# A Helical Minibinder for an IclR Helix-Turn-Helix Protein

The target was an IclR helix-turn-helix domain-containing protein from Nocardioidaceae. Its binding site was a largely helical surface rich in basic side chains, bordered by a strand and loops.

Target sequence: MSSDTPSKAPPTPFRGREPGAVDNAFAILEQVARSGAGVSAREIAESLGMPRATAYRILKHLVQQEYLVRSPDLSGFALGQRVRNLAGAVAPLDPTGGP

Starting sequence of the 94-residue minibinder: MSRRRTERERRELIFAMDELIDKFAEIIEKNPGEMSAKAIRKEMRKILEKAMKKFKGKQLGKSPLYRIFIKQAEELIEDFAEEADKKDKEDEEQ

Here is the predicted structure of the unmutated complex.
């Protein structure tokens, strides 16, 4: 109902949820998988060319959502249980399965 | 029971780290490209010191994990500051 002032405020376009932010979250997950358990926030951000504020906020959110876990020394990350749950729902292998 | 207490302390410090990340990122996001490394260190250190006061005198503040939390928070501040320094140097050479 905030549309009663449409000329001043554009509709909330999910600026925090724009496709770029989604792409960044998946890139981070894939980078953690590629780098291996214990990869640091700095290493992730540098590998992806991602600004620190962007990367660290997304990393925090992924930990909160259990897609990532922090290492015991709080310095690194690994894939979390929620990734395992998603993998368990993957469709059956295609018959050819080719490389 | 000490294993369970350590795990609870770890989760509390993770939550505190998450709050720090929010505040640090907010400073950068509200001042894009405007803060020098020195200003970043100064402002983020103030935020860290406020967080440290919450633990002063408490059991958690005596935990070995608390020292790790402080070290990681300080490294986070330096990472933001070094990012700003790299950006300034690149701009000067371009």
């Amino acid at each position: 109902m905030s549309s009663d002032t449409p000329s001043k405020a554009p509709p909330t376009p999910f600026r925090g949820r724009e496709p770029g932010a989604v792409d960044n979250a998946f890139a981070i997950l894939e980078q953690v998988a590629r780098s291996g358990a214990g990869v640091s926030a700095r290493e992730i951000a540098e590998s992806l060319g991602m600004p620190r504020a962007t990367a660290y906020r997304i990393l925090k959110h992924l930990v909160q959502q259990e897609y990532l876990v922090r290492s015991p020394d709080l310095s690194g990350f690994a894939l979390g249980q929620r990734v395992r749950n998603l993998a368990g729902a993957v469709a059956p292998l295609d018959p050819t399965g080719g490389p | 029971m000490s294993r369970r207490r350590t795990e609870r302390e770890r989760r509390e410090l993770i939550f505190a780290m998450d709050e720090l990340i929010d505040k640090f990122a907010e400073i950068i996001e509200k001042n894009p490209g405007e803060m020098s490394a020195k200003a970043i260190r100064k402002e983020m250190r103030k935020i860290l010191e406020k967080a440290m006061k919450k633990f002063k005198g408490k059991q958690l503040g005596k935990s070995p994990l608390y020292r790790i939390f402080i070290k990681q928070a300080e490294e986070l501040i330096e990472d933001f500051a070094e990012e700003a320094d790299k950006k300034d140097k690149e701009d000067e050479e371009q």

Helix 1 of the binder lay against target Ala53, Tyr56, Arg57 and Lys60. Helix 3 also met Ala53 and Tyr56, along with target Arg42, Arg52 and the loop from Asp73 to Ser75.

Each step edited the best design so far, called the template, and was compared with it. Nothing was measured: all structures were computed, and every binding outcome was inferred from them.

## Contacts with the target loop

The first step, L13Y, replaced a helix 1 leucine that only grazed target Leu74. With this edit, the complex was predicted to form about as readily as before. The tyrosine also just brushed Leu74, suggesting that the position lay too far out for a larger ring to matter. The template was kept.

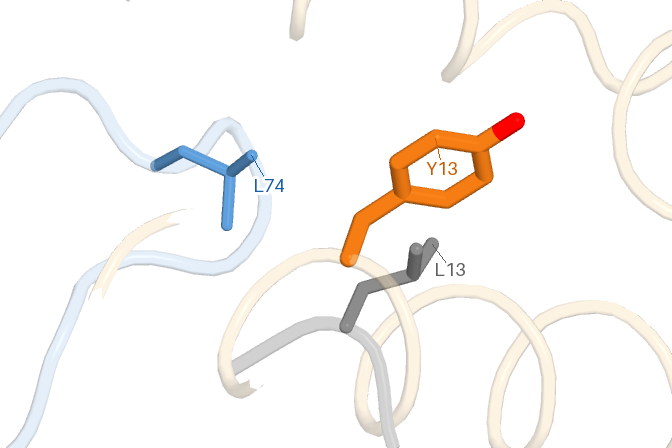
The L13Y edit beside target Leu74, with the old side chain in gray, the new one in orange and the target residue in blue. Only one of the repeated predictions is pictured each time, with dashes for its possible hydrogen bonds; a bond that most other predictions lack is treated as absent in the text.

Next, the binder was changed by E29S, I68G and Q72H together. Glu29 in helix 1 had formed a salt bridge with target Arg57, while in helix 3 Ile68 had rested on target Asp73, and Gln72 on target Leu74 and Ser75. What followed for predicted binding was impairment. The variant could not be placed reliably on the target, so its contacts were unknown and no single edit could be blamed. All three were dropped.

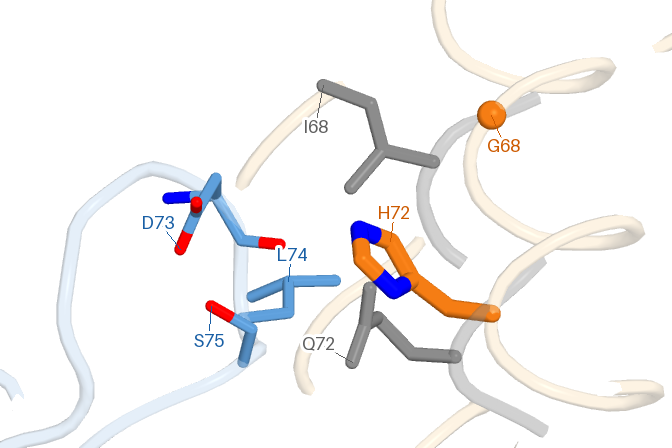
The Q72H and I68G edits with target Asp73, Leu74 and Ser75.

## Around target Tyr56 and the nearby arginines

The edit L76M altered a helix 3 leucine that lay against target Tyr56. In the prediction, it seemed to help binding greatly. Methionine kept the same partner, while binder Asp18 exchanged its salt bridge with target Arg70 for a hydrogen bond to target Gln64. A flexible, unbranched, nonpolar chain may have fitted the ring better, although the contacts alone did not explain so large a gain. This design became the template.

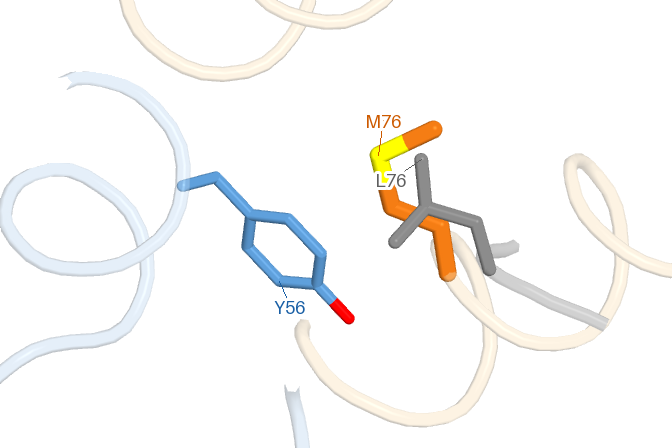
The L76M edit with target Tyr56.

In helix 1, Ala25 sat against target Ala53 and Arg57. Variant A25S behaved in the model as a compromised binder and was set aside. Serine still touched Arg57 but lost Ala53. Its hydroxyl was probably a poor match for the methyl group of the target alanine.

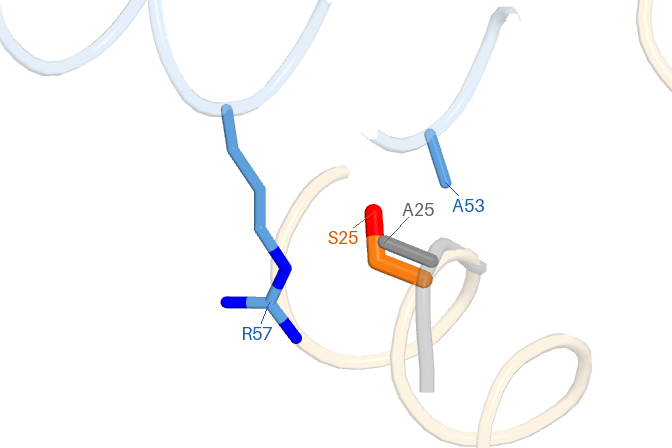
The A25S edit with target Ala53 and Arg57.

The following step, M76Q, replaced the newly installed methionine on target Tyr56. Against the target, it made for a worse predicted binder, so Met76 stayed. Glutamine still lay on the ring, and binder Asp18 regained its salt bridge with target Arg70. Because glutamine resembles methionine in length and flexibility but ends in a polar amide, the position appeared to need nonpolar character as well as a suitable shape.

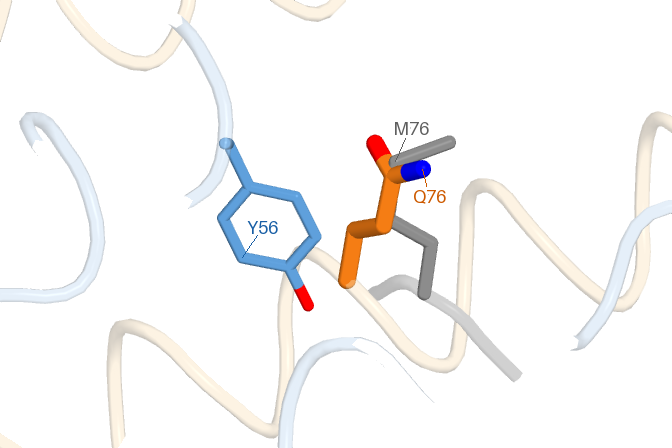
The M76Q edit with target Tyr56.

The edit E29Y put an aromatic ring in place of the helix 1 glutamate that paired with target Arg57. The complex was then expected to form far less readily. Tyrosine lay against target Ala53 and Arg57 and made a hydrogen bond to target Thr54, but these contacts apparently could not make up for the lost charge pair. The template kept Glu29.

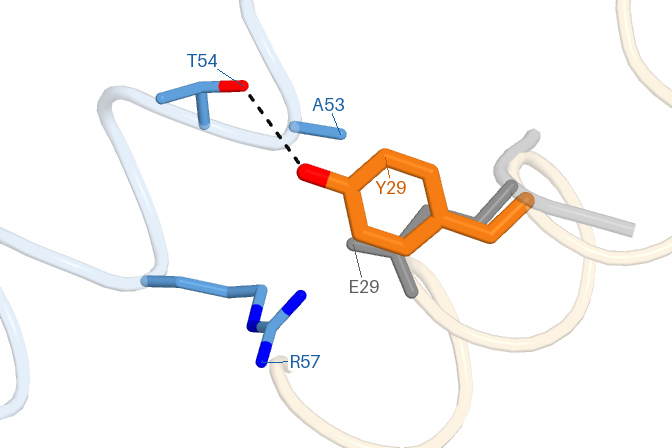
The E29Y edit with target Ala53, Thr54 and Arg57.

The binder was then changed by E75P, at a helix 3 glutamate in only marginal contact with target Arg42. The computed consequence was severe impairment, and the edit was discarded. Proline hardly reached Arg42 either, but other contacts shifted. Binder Phe80 lost target Arg52, binder Glu82 switched its salt bridge from target Arg42 to Arg52, and binder Glu83 met target Pro51. Proline lacks the amide hydrogen needed for helical hydrogen bonding, so it probably distorted the helix carrying these residues.

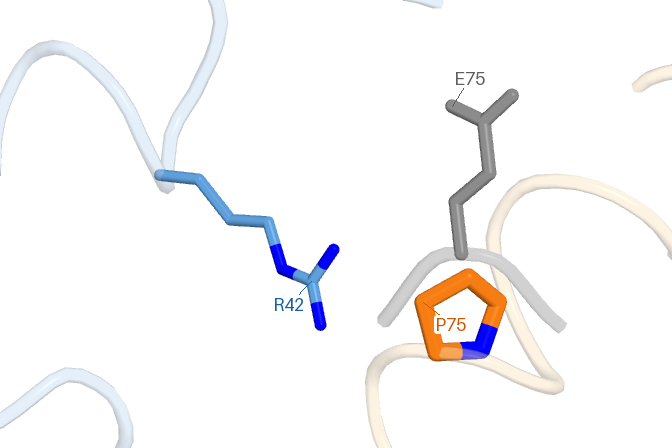
The E75P edit with target Arg42.

Ile21 of helix 1 nestled against target Tyr56 and Lys60. Its replacement, I21R, seemed to hurt predicted binding badly and was not kept. No dependable arrangement of the complex emerged, so the new contacts could not be read. A long, positive side chain plausibly disrupted the nonpolar packing and was repelled by the basic surface.

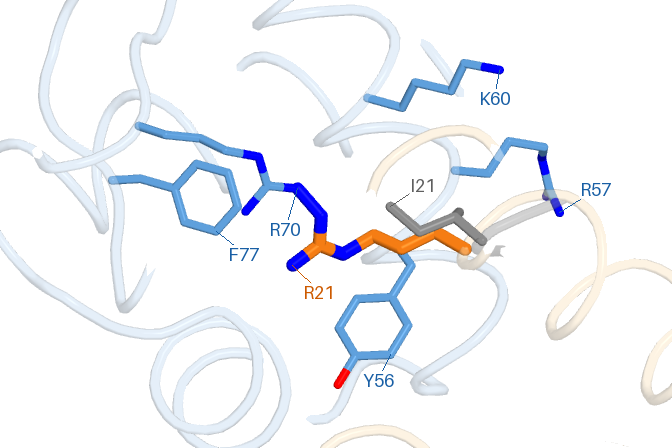
The I21R edit with target Tyr56, Arg57, Lys60, Arg70 and Phe77.

Glu26, also in helix 1, only skimmed target Arg57. Variant E26Q was modelled as a binder roughly equivalent to the template, which stayed in place. Glutamine made the same faint contact. The charge was probably dispensable because it had not been part of a salt bridge with the target.

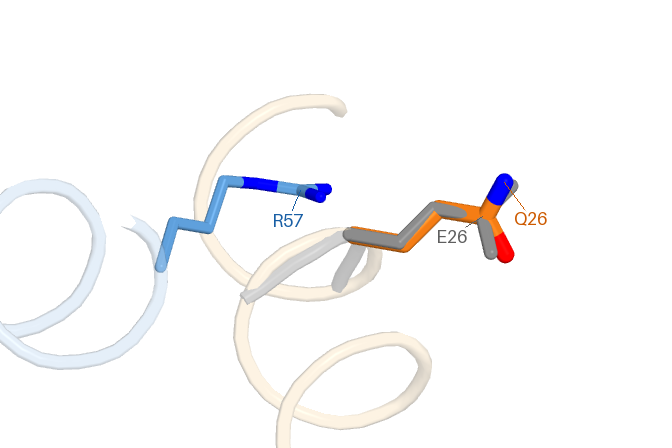
The E26Q edit with target Arg57, the old binder superimposed on the new pose.

The edit A25D returned to the binder alanine that touched target Ala53 and Arg57. It made for a far worse binder in the prediction and was rejected. Aspartate formed a salt bridge with Arg57 but lost Ala53, and binder Glu29 lost its own bridge to that arginine. Binder Asp18 also lost its hydrogen bond to target Gln64, and binder Gln72 its packing against target Leu74. The new charge pair thus seemed to displace existing interactions.

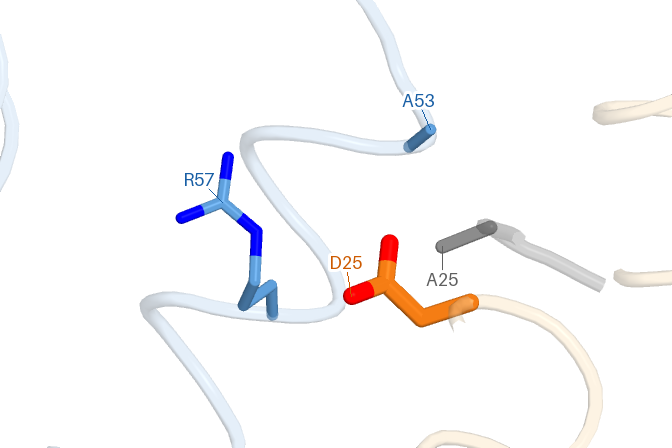
The A25D edit with target Ala53 and Arg57.

## The flanks at target Arg52 and Lys60

In helix 3, Glu83 rested on target Arg52 and accepted a hydrogen bond from its backbone. When the binder underwent E83R, the complex was predicted to form less readily. Arginine still lay against Arg52, but the hydrogen bond was gone and two positive charges stood close together, either of which could explain the decline. Glu83 was retained.

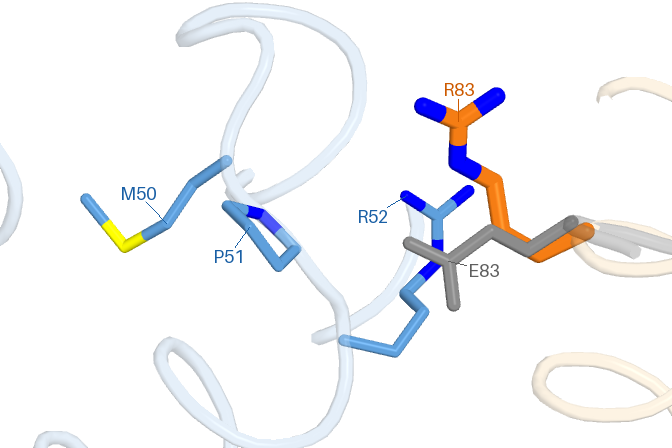
The E83R edit with target Met50, Pro51 and Arg52.

The next edit, D22E, lengthened a helix 1 acid that formed salt bridges with target Arg57 and Lys60 and also leaned on the lysine. What followed was essentially no net effect on computed binding. Glutamate kept the bridges without the close packing, and binder Lys86 gained a salt bridge with target Glu46. Either acid apparently reached its partners, and the template was left alone.

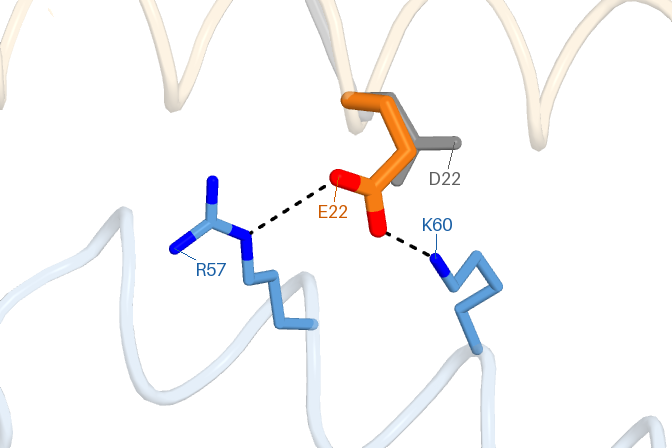
The D22E edit with target Arg57 and Lys60.

One step combined A25Q, E75N and F80L. Binder Ala25 had touched target Ala53 and Arg57, binder Glu75 had grazed target Arg42, and Phe80 in helix 3 had covered target Arg52, Ala53 and Tyr56. Together, the edits seemed to hurt modelled binding greatly, and none was kept. On the binder, Leu80 held the same partners and Asn75 brushed target Tyr56, while Gln25 lost target Ala53 and Glu29 lost its salt bridge. The resemblance to A25D cast suspicion on position 25, but the three effects could not be separated.

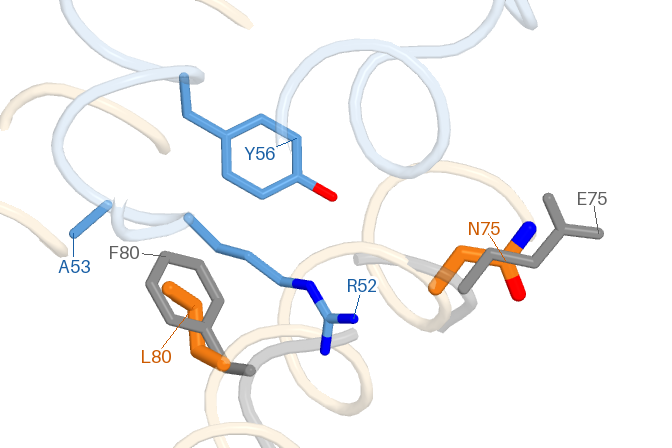
The F80L and E75N edits with target Arg52, Ala53 and Tyr56.

Another step combined I14Q, D18F and E75I. In helix 1, Ile14 had rested on target Leu74, and Asp18 had touched target Lys60 and hydrogen-bonded to target Gln64. Binder Glu75 had scarcely reached target Arg42. This variant behaved in the prediction as an improved binder and became the template.

The new Phe18 spread across target Lys60, Val63 and Gln64, whereas binder Gln14 only skimmed target Val63 and Arg70, and binder Ile75 had no consistent partner. Added nonpolar packing by the ring was a plausible cause, although no variant tested it alone.

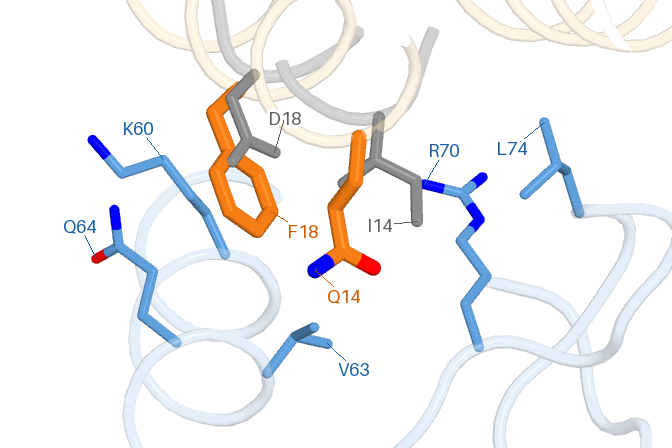
The D18F and I14Q edits with target Lys60, Val63, Gln64, Arg70 and Leu74.

The edit F80Y added a hydroxyl to the binder ring lying over target Arg52, Ala53 and Tyr56. It made for a worse predicted binder, so Phe80 remained. Tyrosine kept these partners, but binder Asp22 lost its salt bridge with target Arg57. The local contacts offered no explanation, though making room for the hydroxyl may have shifted the binder.

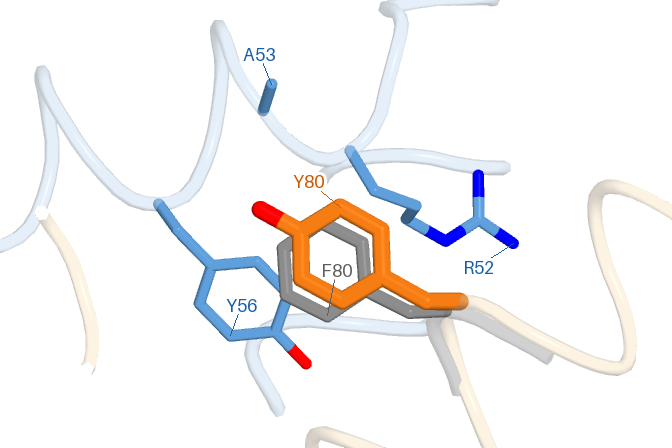
The F80Y edit with target Arg52, Ala53 and Tyr56.

With E83K, lysine replaced the binder glutamate that lay on target Arg52 and hydrogen-bonded to its backbone. The complex was expected to form less readily, and the edit was dropped. Lysine lost both the bond and the packing, and brought a like charge near Arg52. Together with E83R, this suggested that the position favored a negatively charged hydrogen-bond acceptor.

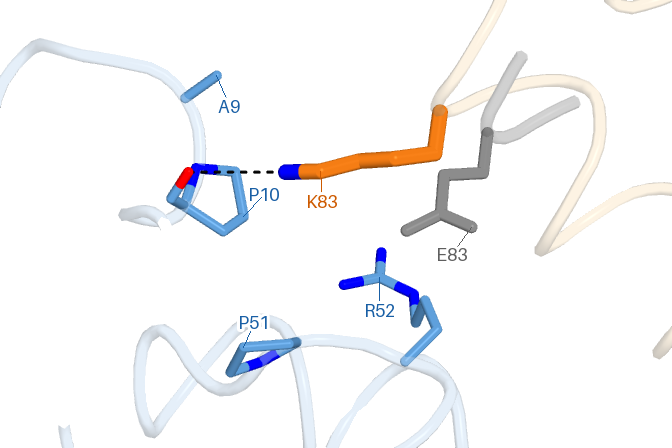
The E83K edit with target Ala9, Pro10, Pro51 and Arg52.

## The interface as a whole

The best design overall carried L76M together with I14Q, D18F and E75I. It was predicted to bind far better than the starting design, and its interface was modelled with confidence.

Final sequence: MSRRRTERERRELQFAMFELIDKFAEIIEKNPGEMSAKAIRKEMRKILEKAMKKFKGKQLGKSPLYRIFIKQAEIMIEDFAEEADKKDKEDEEQ

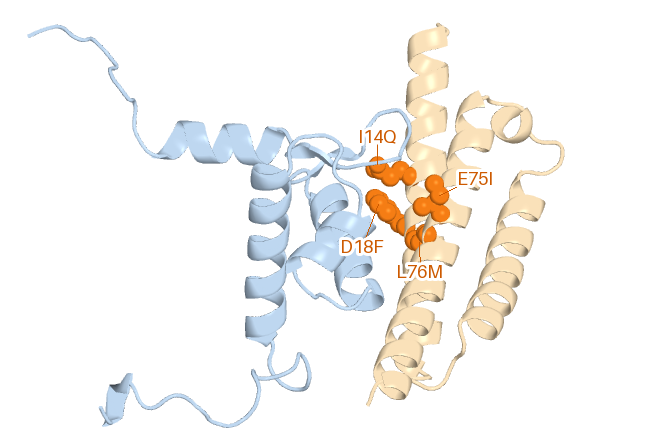
The final complex, with the target in pale blue, the binder in pale orange and the side chains that differ from the start as orange spheres.

The predictions favored a nonpolar center over target Ala53 and Tyr56, built from binder Ile21, Ala25, Ile28, Met76 and Phe80. Position 25 did best small and nonpolar, position 76 with methionine over leucine or glutamine, and position 80 with a ring lacking a hydroxyl. Binder Phe18 extended the packing toward target Val63, though it was favored only as part of a combined step. Binder Ile68 and Gln72 covered the target loop but were never edited singly.

Around this center, the predictions favored acids facing the target's basic residues: aspartate or glutamate at binder position 22 for Arg57 and Lys60, glutamate at 29 for Arg57, and glutamate at 83 for the backbone of Arg52. Binder Asp79 and Glu82 paired with target Arg52 and Arg42, respectively, but went untested. The binder edits to avoid, by these predictions, were arginine at 21, a positive charge at 83, polar or larger side chains at 25, tyrosine in place of the acid at 29, and proline at 75 within helix 3.